Minibinder design against a Spirochaetaceae cyclic nucleotide-binding domain-containing protein

Target sequence: MNCLPIDNNAIFQELRKVDMFQYFTDQELSSFIEMCEQREYETGERILHQGNLEKELYILIEGAVTIRKRTSDGSDIAVSTLEKGDVFGEASIFLDVPRTAGAVAIQPARLLFTTRERLFSYCNDKPYGGLKIFSHIIFSLLNKLASASNDLVYNRESMVTDQDMERLKEMFPSLDQVIGSEESLI

Starting 90-residue minibinder: MSKIASFIKELIFFVKEFVILIFKSKKVKKLFKKKDLGELLKGLLELISKVLQLEHFLKQGDPEGVDEAQEEIKEFAIKLAEGIKERLRR

Modelled complex:
Amino acid sequence: MNCLPIDNNAIFQELRKVDMFQYFTDQELSSFIEMCEQREYETGERILHQGNLEKELYILIEGAVTIRKRTSDGSDIAVSTLEKGDVFGEASIFLDVPRTAGAVAIQPARLLFTTRERLFSYCNDKPYGGLKIFSHIIFSLLNKLASASNDLVYNRESMVTDQDMERLKEMFPSLDQVIGSEESLI
Amino acid sequence: MSKIASFIKELIFFVKEFVILIFKSKKVKKLFKKKDLGELLKGLLELISKVLQLEHFLKQGDPEGVDEAQEEIKEFAIKLAEGIKERLRR
């Protein structure tokens, strides 16, 4: 295996173009990249398996990936294609649900990935970066809802329940270290 | 435009104003400490959860749930904005 330098200016520049990171300072983005891991996939390799419980976020740096869903008859169909700079897996960070789709490399692909635990640790250490990430996620959700409300058709399998609310509280145990219950800004 | 579509567009506008205020204001960066930023993170997480709940009720065709979820989102967004404004007046 040939080890390439991890400090890659190309990765930094590619992520600067992604909406999620456009407001990051250079230090916030560099720190985010440093807590990520890189993985390479060959054409045809499966990156995500539908039904798995992993809570990981992925960023496509190079190549192409298809999102695939298994139909009721066991067929596997492509539902969308992701390109350089696209982020996927973000819904599973906040919801305790199985992956609703799989992901397959359709070209040699290079990815950054991070875990839910690492992401929340990053947010605890760099709260401005965390605010930017969560702001992007809510923009994405609201834009999807706006599109669905125009045609009143929105297919989203992840549904928030009372159990999901309890799980969300568990996702942020470290936030209680920085939030005093007696002094609330909100 | 439907009432729900108008509500979602107003909420998008609120989030845009929130982002501009929090991330581009030197006054906010000067006045907001790590504890305040943690409260804002918790607030954004709660807002995400409430938006997901609204989506759930929309898909179920539950108009009472939709009305409740919209009201909860409005009340929470107002509290978030008022907390920021009060901190900035100090």
């Amino acid at each position: 295996m040939n080890c390439l330098p991890i400090d890659n200016n190309a990765i930094f520049q590619e992520l600067r173009k992604v909406d999620m990171f456009q407001y990051f300072t250079d230090q916030e983005l560099s720190s985010f990249i440093e807590m990520c891991e890189q993985r390479e996939y060959e054409t045809g390799e499966r990156i995500l398996h539908q039904g798995n419980l992993e809570k990981e976020l992925y960023i496509l740096i190079e190549g192409a990936v298809t999102i695939r869903k298994r139909t009721s008859d066991g067929s596997d169909i492509a539902v969308s294609t992701l390109e350089k700079g696209d982020v996927f897996g973000e819904a599973s960070i906040f919801l305790d649900v199985p992956r609703t789709a799989g992901a397959v490399a359709i070209q040699p692909a290079r990815l950054l990935f991070t875990t839910r635990e690492r992401l929340f640790s990053y947010c605890n250490d760099k709260p401005y970066g965390g605010l930017k990430i969560f702001s992007h996620i809510i923009f994405s959700l609201l834009n999807k809802l706006a599109s669905a409300s125009n045609d009143l058709v929105y297919n989203r399998e992840s549904m928030v329940t009372d159990q999901d609310m309890e799980r969300l509280k568990e996702m942020f145990p470290s936030l209680d270290q920085v939030i005093g219950s007696e002094e609330s800004l909100i | 435009m439907s009432k729900i579509a108008s509500f979602i567009k107003e909420l998008i506008f609120f989030v845009k104003e929130f982002v501009i205020l929090i991330f581009k204001s030197k006054k906010v960066k000067k006045l907001f400490k790590k504890k305040d930023l943690g409260e804002l993170l918790k607030g954004l997480l709660e807002l995400i959860s409430k938006v997901l709940q609204l989506e759930h009720f929309l898909k179920q065709g539950d108009p009472e749930g939709v009305d409740e979820a919209q009201e909860e989102i409005k009340e929470f967004a107002i509290k978030l904005a008022e907390g920021i404004k009060e901190r900035l007046r100090r």

The site was mostly helical and hydrophobic. The binder's helix 1 lay along target L131, I138, F139, L142 and L145. Its helix 3 shared much of that surface and also reached target F94, L95, F134 and, at a more polar edge, N124, P127 and Y128. All structures and binding effects came from a predictive model, and none was measured.

Trial 1. K35Y appeared strongly detrimental to predicted binding, compared with the starting design. Binder K35, in helix 3, had no stable target contact, and the variant could not be placed reliably. The contacts did not explain the drop.

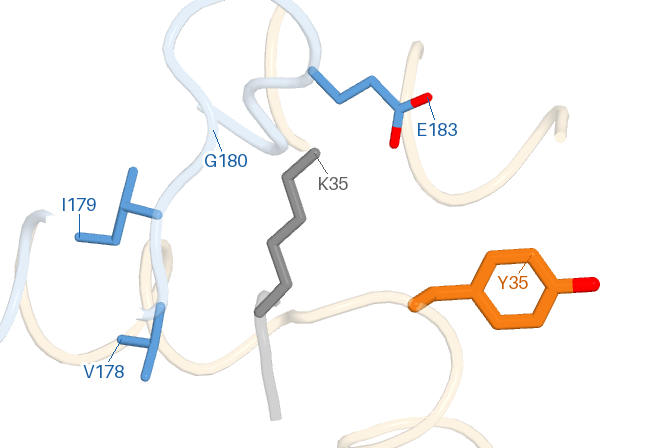
K35Y overlaid on the earlier pose, with the old side chain gray, the new one orange and target V178, I179, G180 and E183 blue. The close-ups each come from a single predicted structure, whose polar contacts are dashed; only those that persist from model to model count as bonds in the text.

Trial 2. K34F was likely a large setback for modelled affinity. Binder K34, in helix 3, had hydrogen-bonded to the backbone of target N124, and the variant had no dependable pose. A phenyl ring cannot make that bond, which may have contributed.

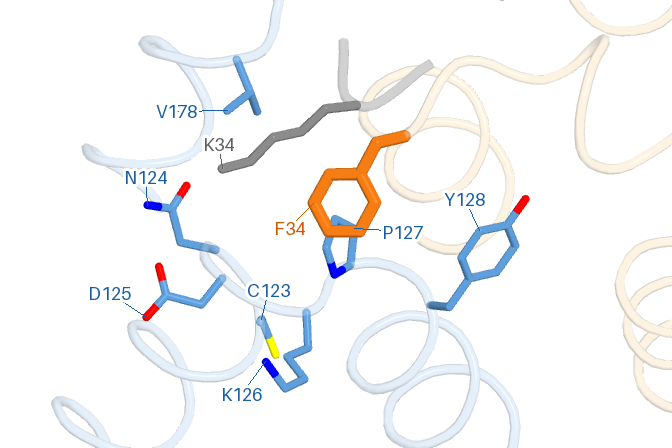
K34F overlaid on the earlier pose near target N124, D125 and P127.

Trial 3. Predicted affinity (I8V/G38W/H56I): a steep decline from the current lead. Binder I8, in helix 1, had rested against target L145 and A146, while G38 and H56 in helix 3 had no regular partners. The variant's placement was uncertain, and neither the shorter valine nor the other edits could be singled out.

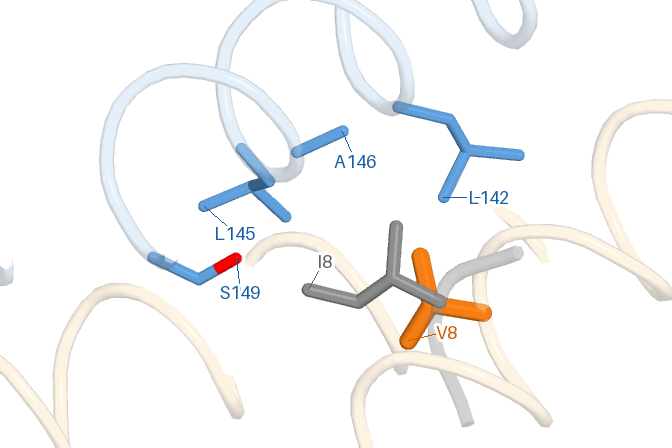
I8V overlaid on the earlier pose near target L142, L145 and A146.

Trial 4. Per the model, binding after L52G moved downward relative to the current lead. Binder L52, in helix 3, had nestled against target L95 and L141, whereas glycine only grazed L95. The binder shifted, its L45 reaching target F120 and its L40 leaving target L131. Removing the side chain probably left a hydrophobic patch poorly filled.

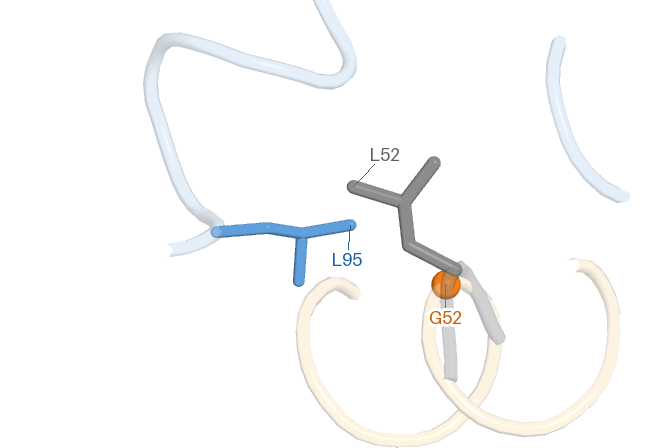
L52G beside target L95.

Trial 5. Computed outcome of K42M: it greatly destabilized the complex. Binder K42, in helix 3, had no persistent contact, and no convincing pose emerged with methionine. The contacts offered no reason.

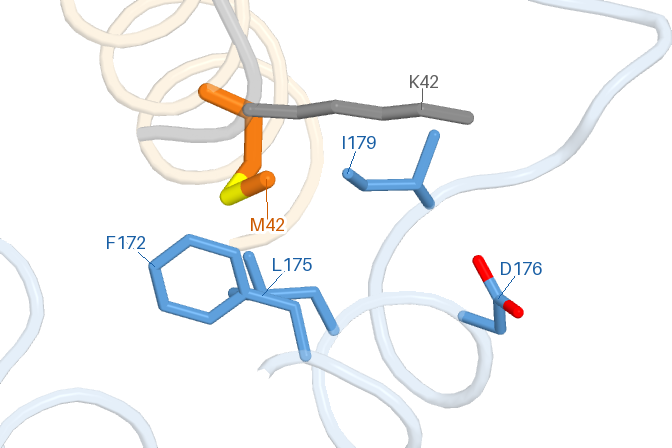
K42M overlaid on the earlier pose near target F172, L175, D176 and I179.

Trial 6. K24Y appeared beneficial to predicted binding and became the current lead. In helix 1, the lysine had leaned on target Y23, while the tyrosine only brushed target I179 and S184. The pose moved, bringing binder L45 against target F120 and taking binder K29 off target Y128. The ring's faint contacts did not readily explain the gain.

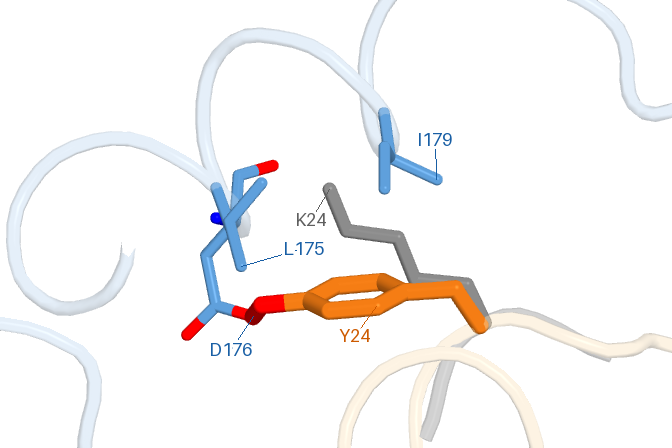
K24Y near target L175, D176 and I179.

Trial 7. I12A/Y24E/L44F was likely a setback for modelled affinity. In a shifted pose, binder A12 still met target L142, and binder E24 met target Y23. F44, in helix 3, kept the leucine's contacts with target L131, F134 and I138 and added S135. Alanine may have buried less surface, but the edits' effects could not be separated.

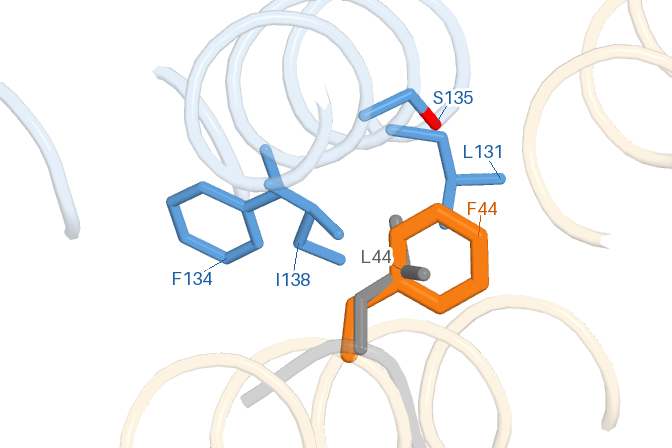
L44F among target L131, F134, S135 and I138.

Trial 8. Predicted affinity (I48Y): a large decline from the current lead. Binder I48, in helix 3, had sat among target F94, F134, I137 and I138, and tyrosine traded F134 for L141. As the binder moved, its L41 lost target P127 and its L47 lost target I138. Binder E55 gained a salt bridge to target K144, but binder K59 brought a like charge close by. The ring was probably too bulky for this pocket.

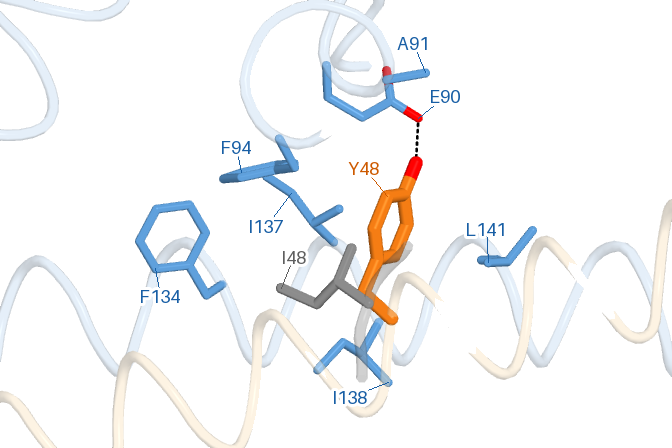
I48Y among target F94, F134, I137, I138 and L141.

Trial 9. Per the model, binding after L52F fell far below that of the current lead. Binder L52 had fitted against target A91, F94, L95 and L141, and the variant could not be placed with confidence. Taken with the glycine result, this suggested a space suited to a medium-sized aliphatic side chain.

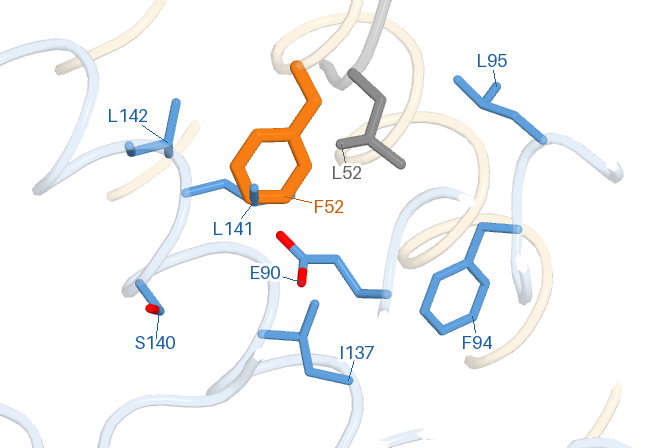
L52F overlaid on the earlier pose near target F94, L95 and L141.

Trial 10. Computed outcome of S2E/Y24K/K34R: it destabilized the complex. Binder position 2, in helix 1, stayed without a stable partner, and the restored K24 returned to target Y23. Binder R34 kept the bond to the target N124 backbone but lost the lysine's packing against target P127. Target Y128 regained binder K29 and lost binder F23. Undoing K24Y plausibly explained at least part of the decline.

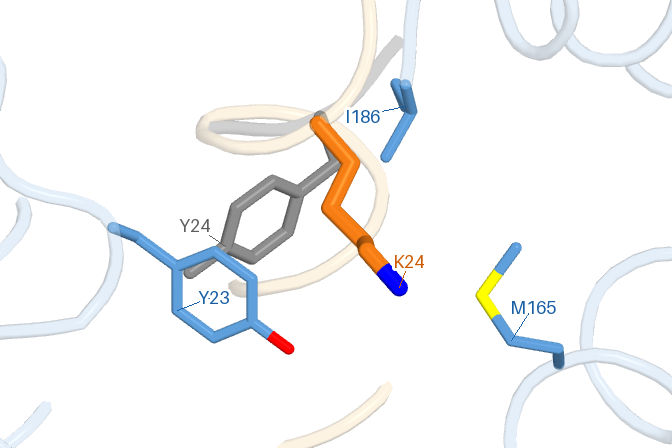
Y24K near target Y23, M165 and I186.

Trial 11. I48F appeared strongly detrimental to predicted binding. Like tyrosine, phenylalanine exchanged target F134 for L141 and displaced the binder, whose L41 and L47 again lost target P127 and I138. The repeat pointed to the ring's size and shape, rather than the hydroxyl, as the likely problem.

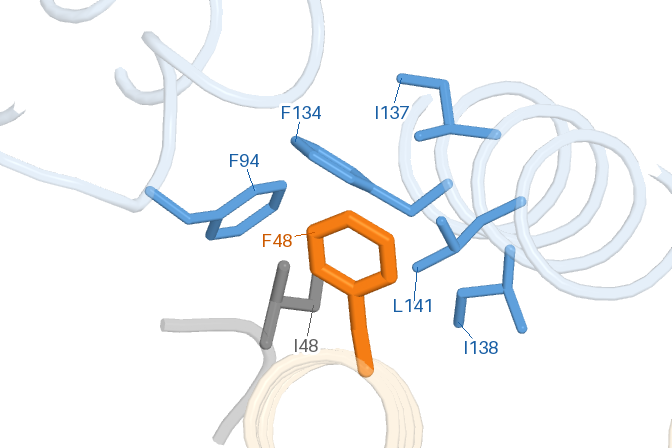
I48F among target F94, F134, I137, I138 and L141.

Trial 12. I4T/I12A/L58I was likely a setback for modelled affinity. In helix 1, position 4 had no regular partner either way, and A12 still reached target L142. In helix 3, position 58 lost a glancing contact with target L145. The pose changed, setting binder Y24 against target Y23. Both variants containing I12A had declined, though neither isolated it.

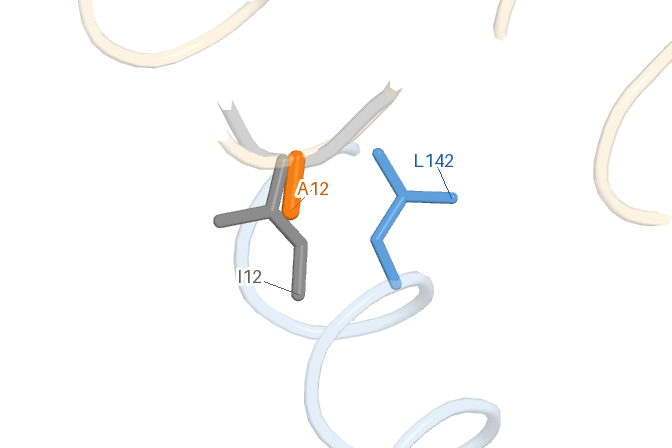
I12A beside target L142.

Trial 13. Predicted affinity (K16V): a sharp decline from the current lead. Binder K16, in helix 1, had only skimmed target F139. Valine packed against it more fully, but the binder shifted and its V51 lost target L141. Closer local packing may have disturbed the wider fit, although the contacts hardly explained so large a drop.

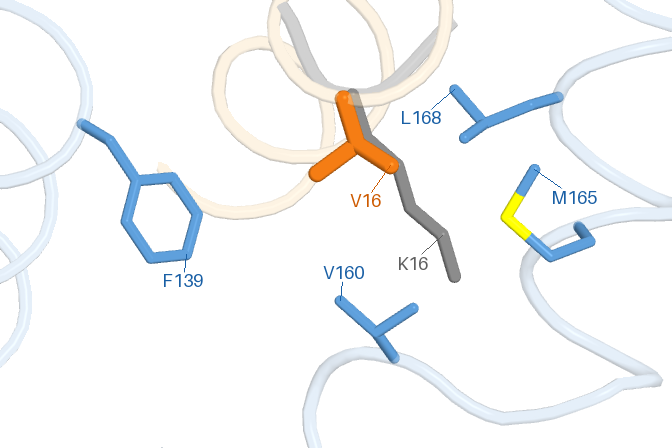
K16V near target F139, V160, M165 and L168.

Trial 14. Per the model, binding after L37Q/G38K/H56Y moved upward, and all three helix 3 edits joined the current lead. Binder Q37 kept target P127 and Y128 but gave up L131. Where glycine had no lasting contact, binder K38 hydrogen-bonded to target N124 and lay against N124 and P127. Binder position 56 remained unengaged. In the new pose, binder K34 switched its bond from the backbone of target N124 to that of D125. The long, polar K38 plausibly suited this edge, but it was not tested alone.

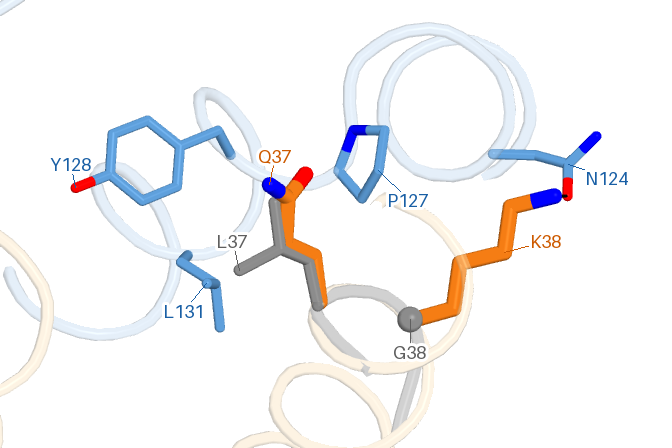
L37Q/G38K beside target N124, P127, Y128 and L131.

Trial 15. Computed outcome of K42S: it left the complex about as stable as before and was not kept. Neither side chain engaged the target consistently. This suggested that the earlier drop with methionine was not simply due to losing the charge.

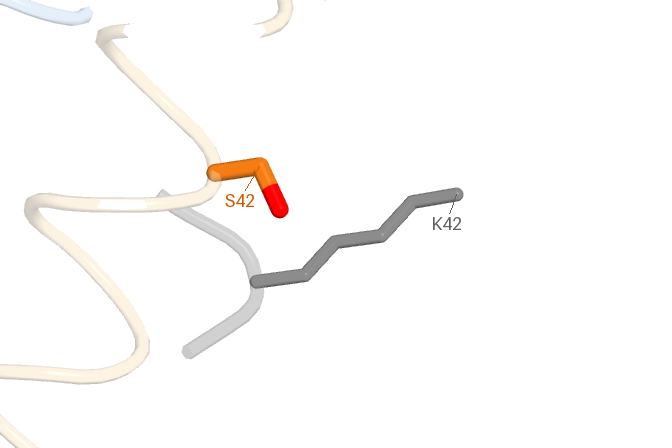
K42S, with no target residue close enough to draw.

Trial 16. L45Y appeared beneficial to predicted binding and entered the current lead. In helix 3, the leucine had contacted target F94 and F134. Tyrosine lay against target F94 and F120 and hydrogen-bonded to target R116 and the F94 backbone. Binder K29 and Q37 regained target Y128 and L131, respectively, while binder L52 lost target F94. The ring probably suited its aromatic neighbors, with the hydroxyl reaching the polar groups beside them.

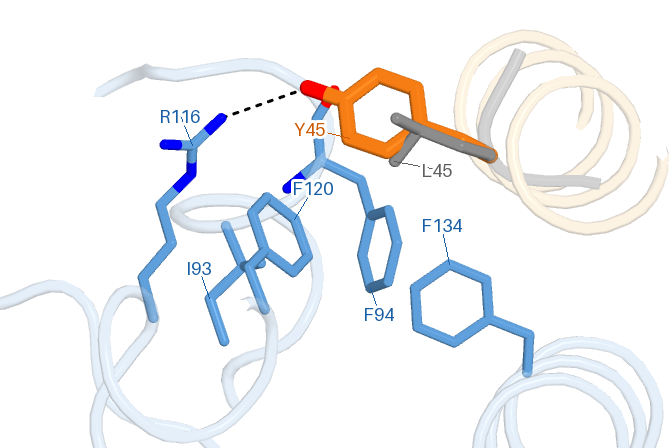
L45Y among target F94, R116, F120 and F134.

Trial 17. K42S, repeated on the current lead, was likely a wash for modelled affinity and was not kept. The position again had no stable partner. Binder I12, K29 and Q37 lost contacts with target F139, Y128 and L131, respectively, at no evident cost.

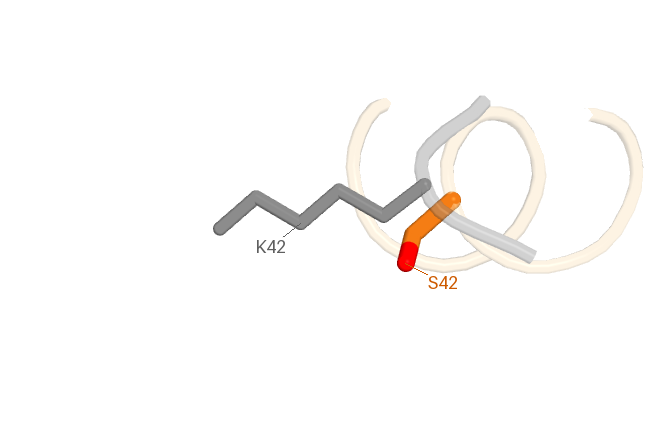
K42S, with no target residue within drawing range.

The best design came from trial 16 and carried K24Y/L37Q/G38K/L45Y/H56Y. It had a confidently modelled interface and was predicted to bind far better than the start.

Final sequence: MSKIASFIKELIFFVKEFVILIFYSKKVKKLFKKKDQKELLKGLYELISKVLQLEYFLKQGDPEGVDEAQEEIKEFAIKLAEGIKERLRR

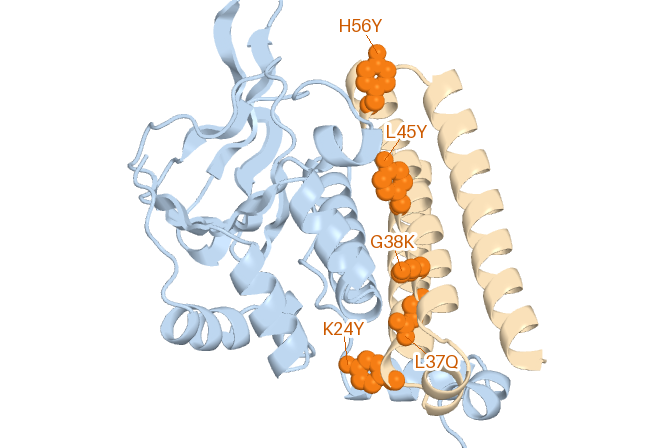
The final complex, with the target pale blue, the binder pale orange and the changed side chains as orange spheres.

The predictions favored an aliphatic core, with binder I8, L11, I12 and V15 in helix 1 and L41, L44, L47, I48, V51 and L52 in helix 3 covering the target's hydrophobic face from L131 to A146 and around F94. Size appeared to matter: isoleucine beat both aromatics tried at binder position 48, and leucine beat glycine and phenylalanine at 52.

Around that core, they favored side chains that both pack and hydrogen-bond: binder Y45 toward target F94, R116 and F120, and binder K34 and K38 toward target N124, D125 and P127. K38 was supported only together with Q37 and Y56. Tyrosine was also preferred at binder position 24, for unclear reasons. The predictions argued against K34F and K16V, and against K35Y and K42M, even though the last two replaced lysines with no stable target contact.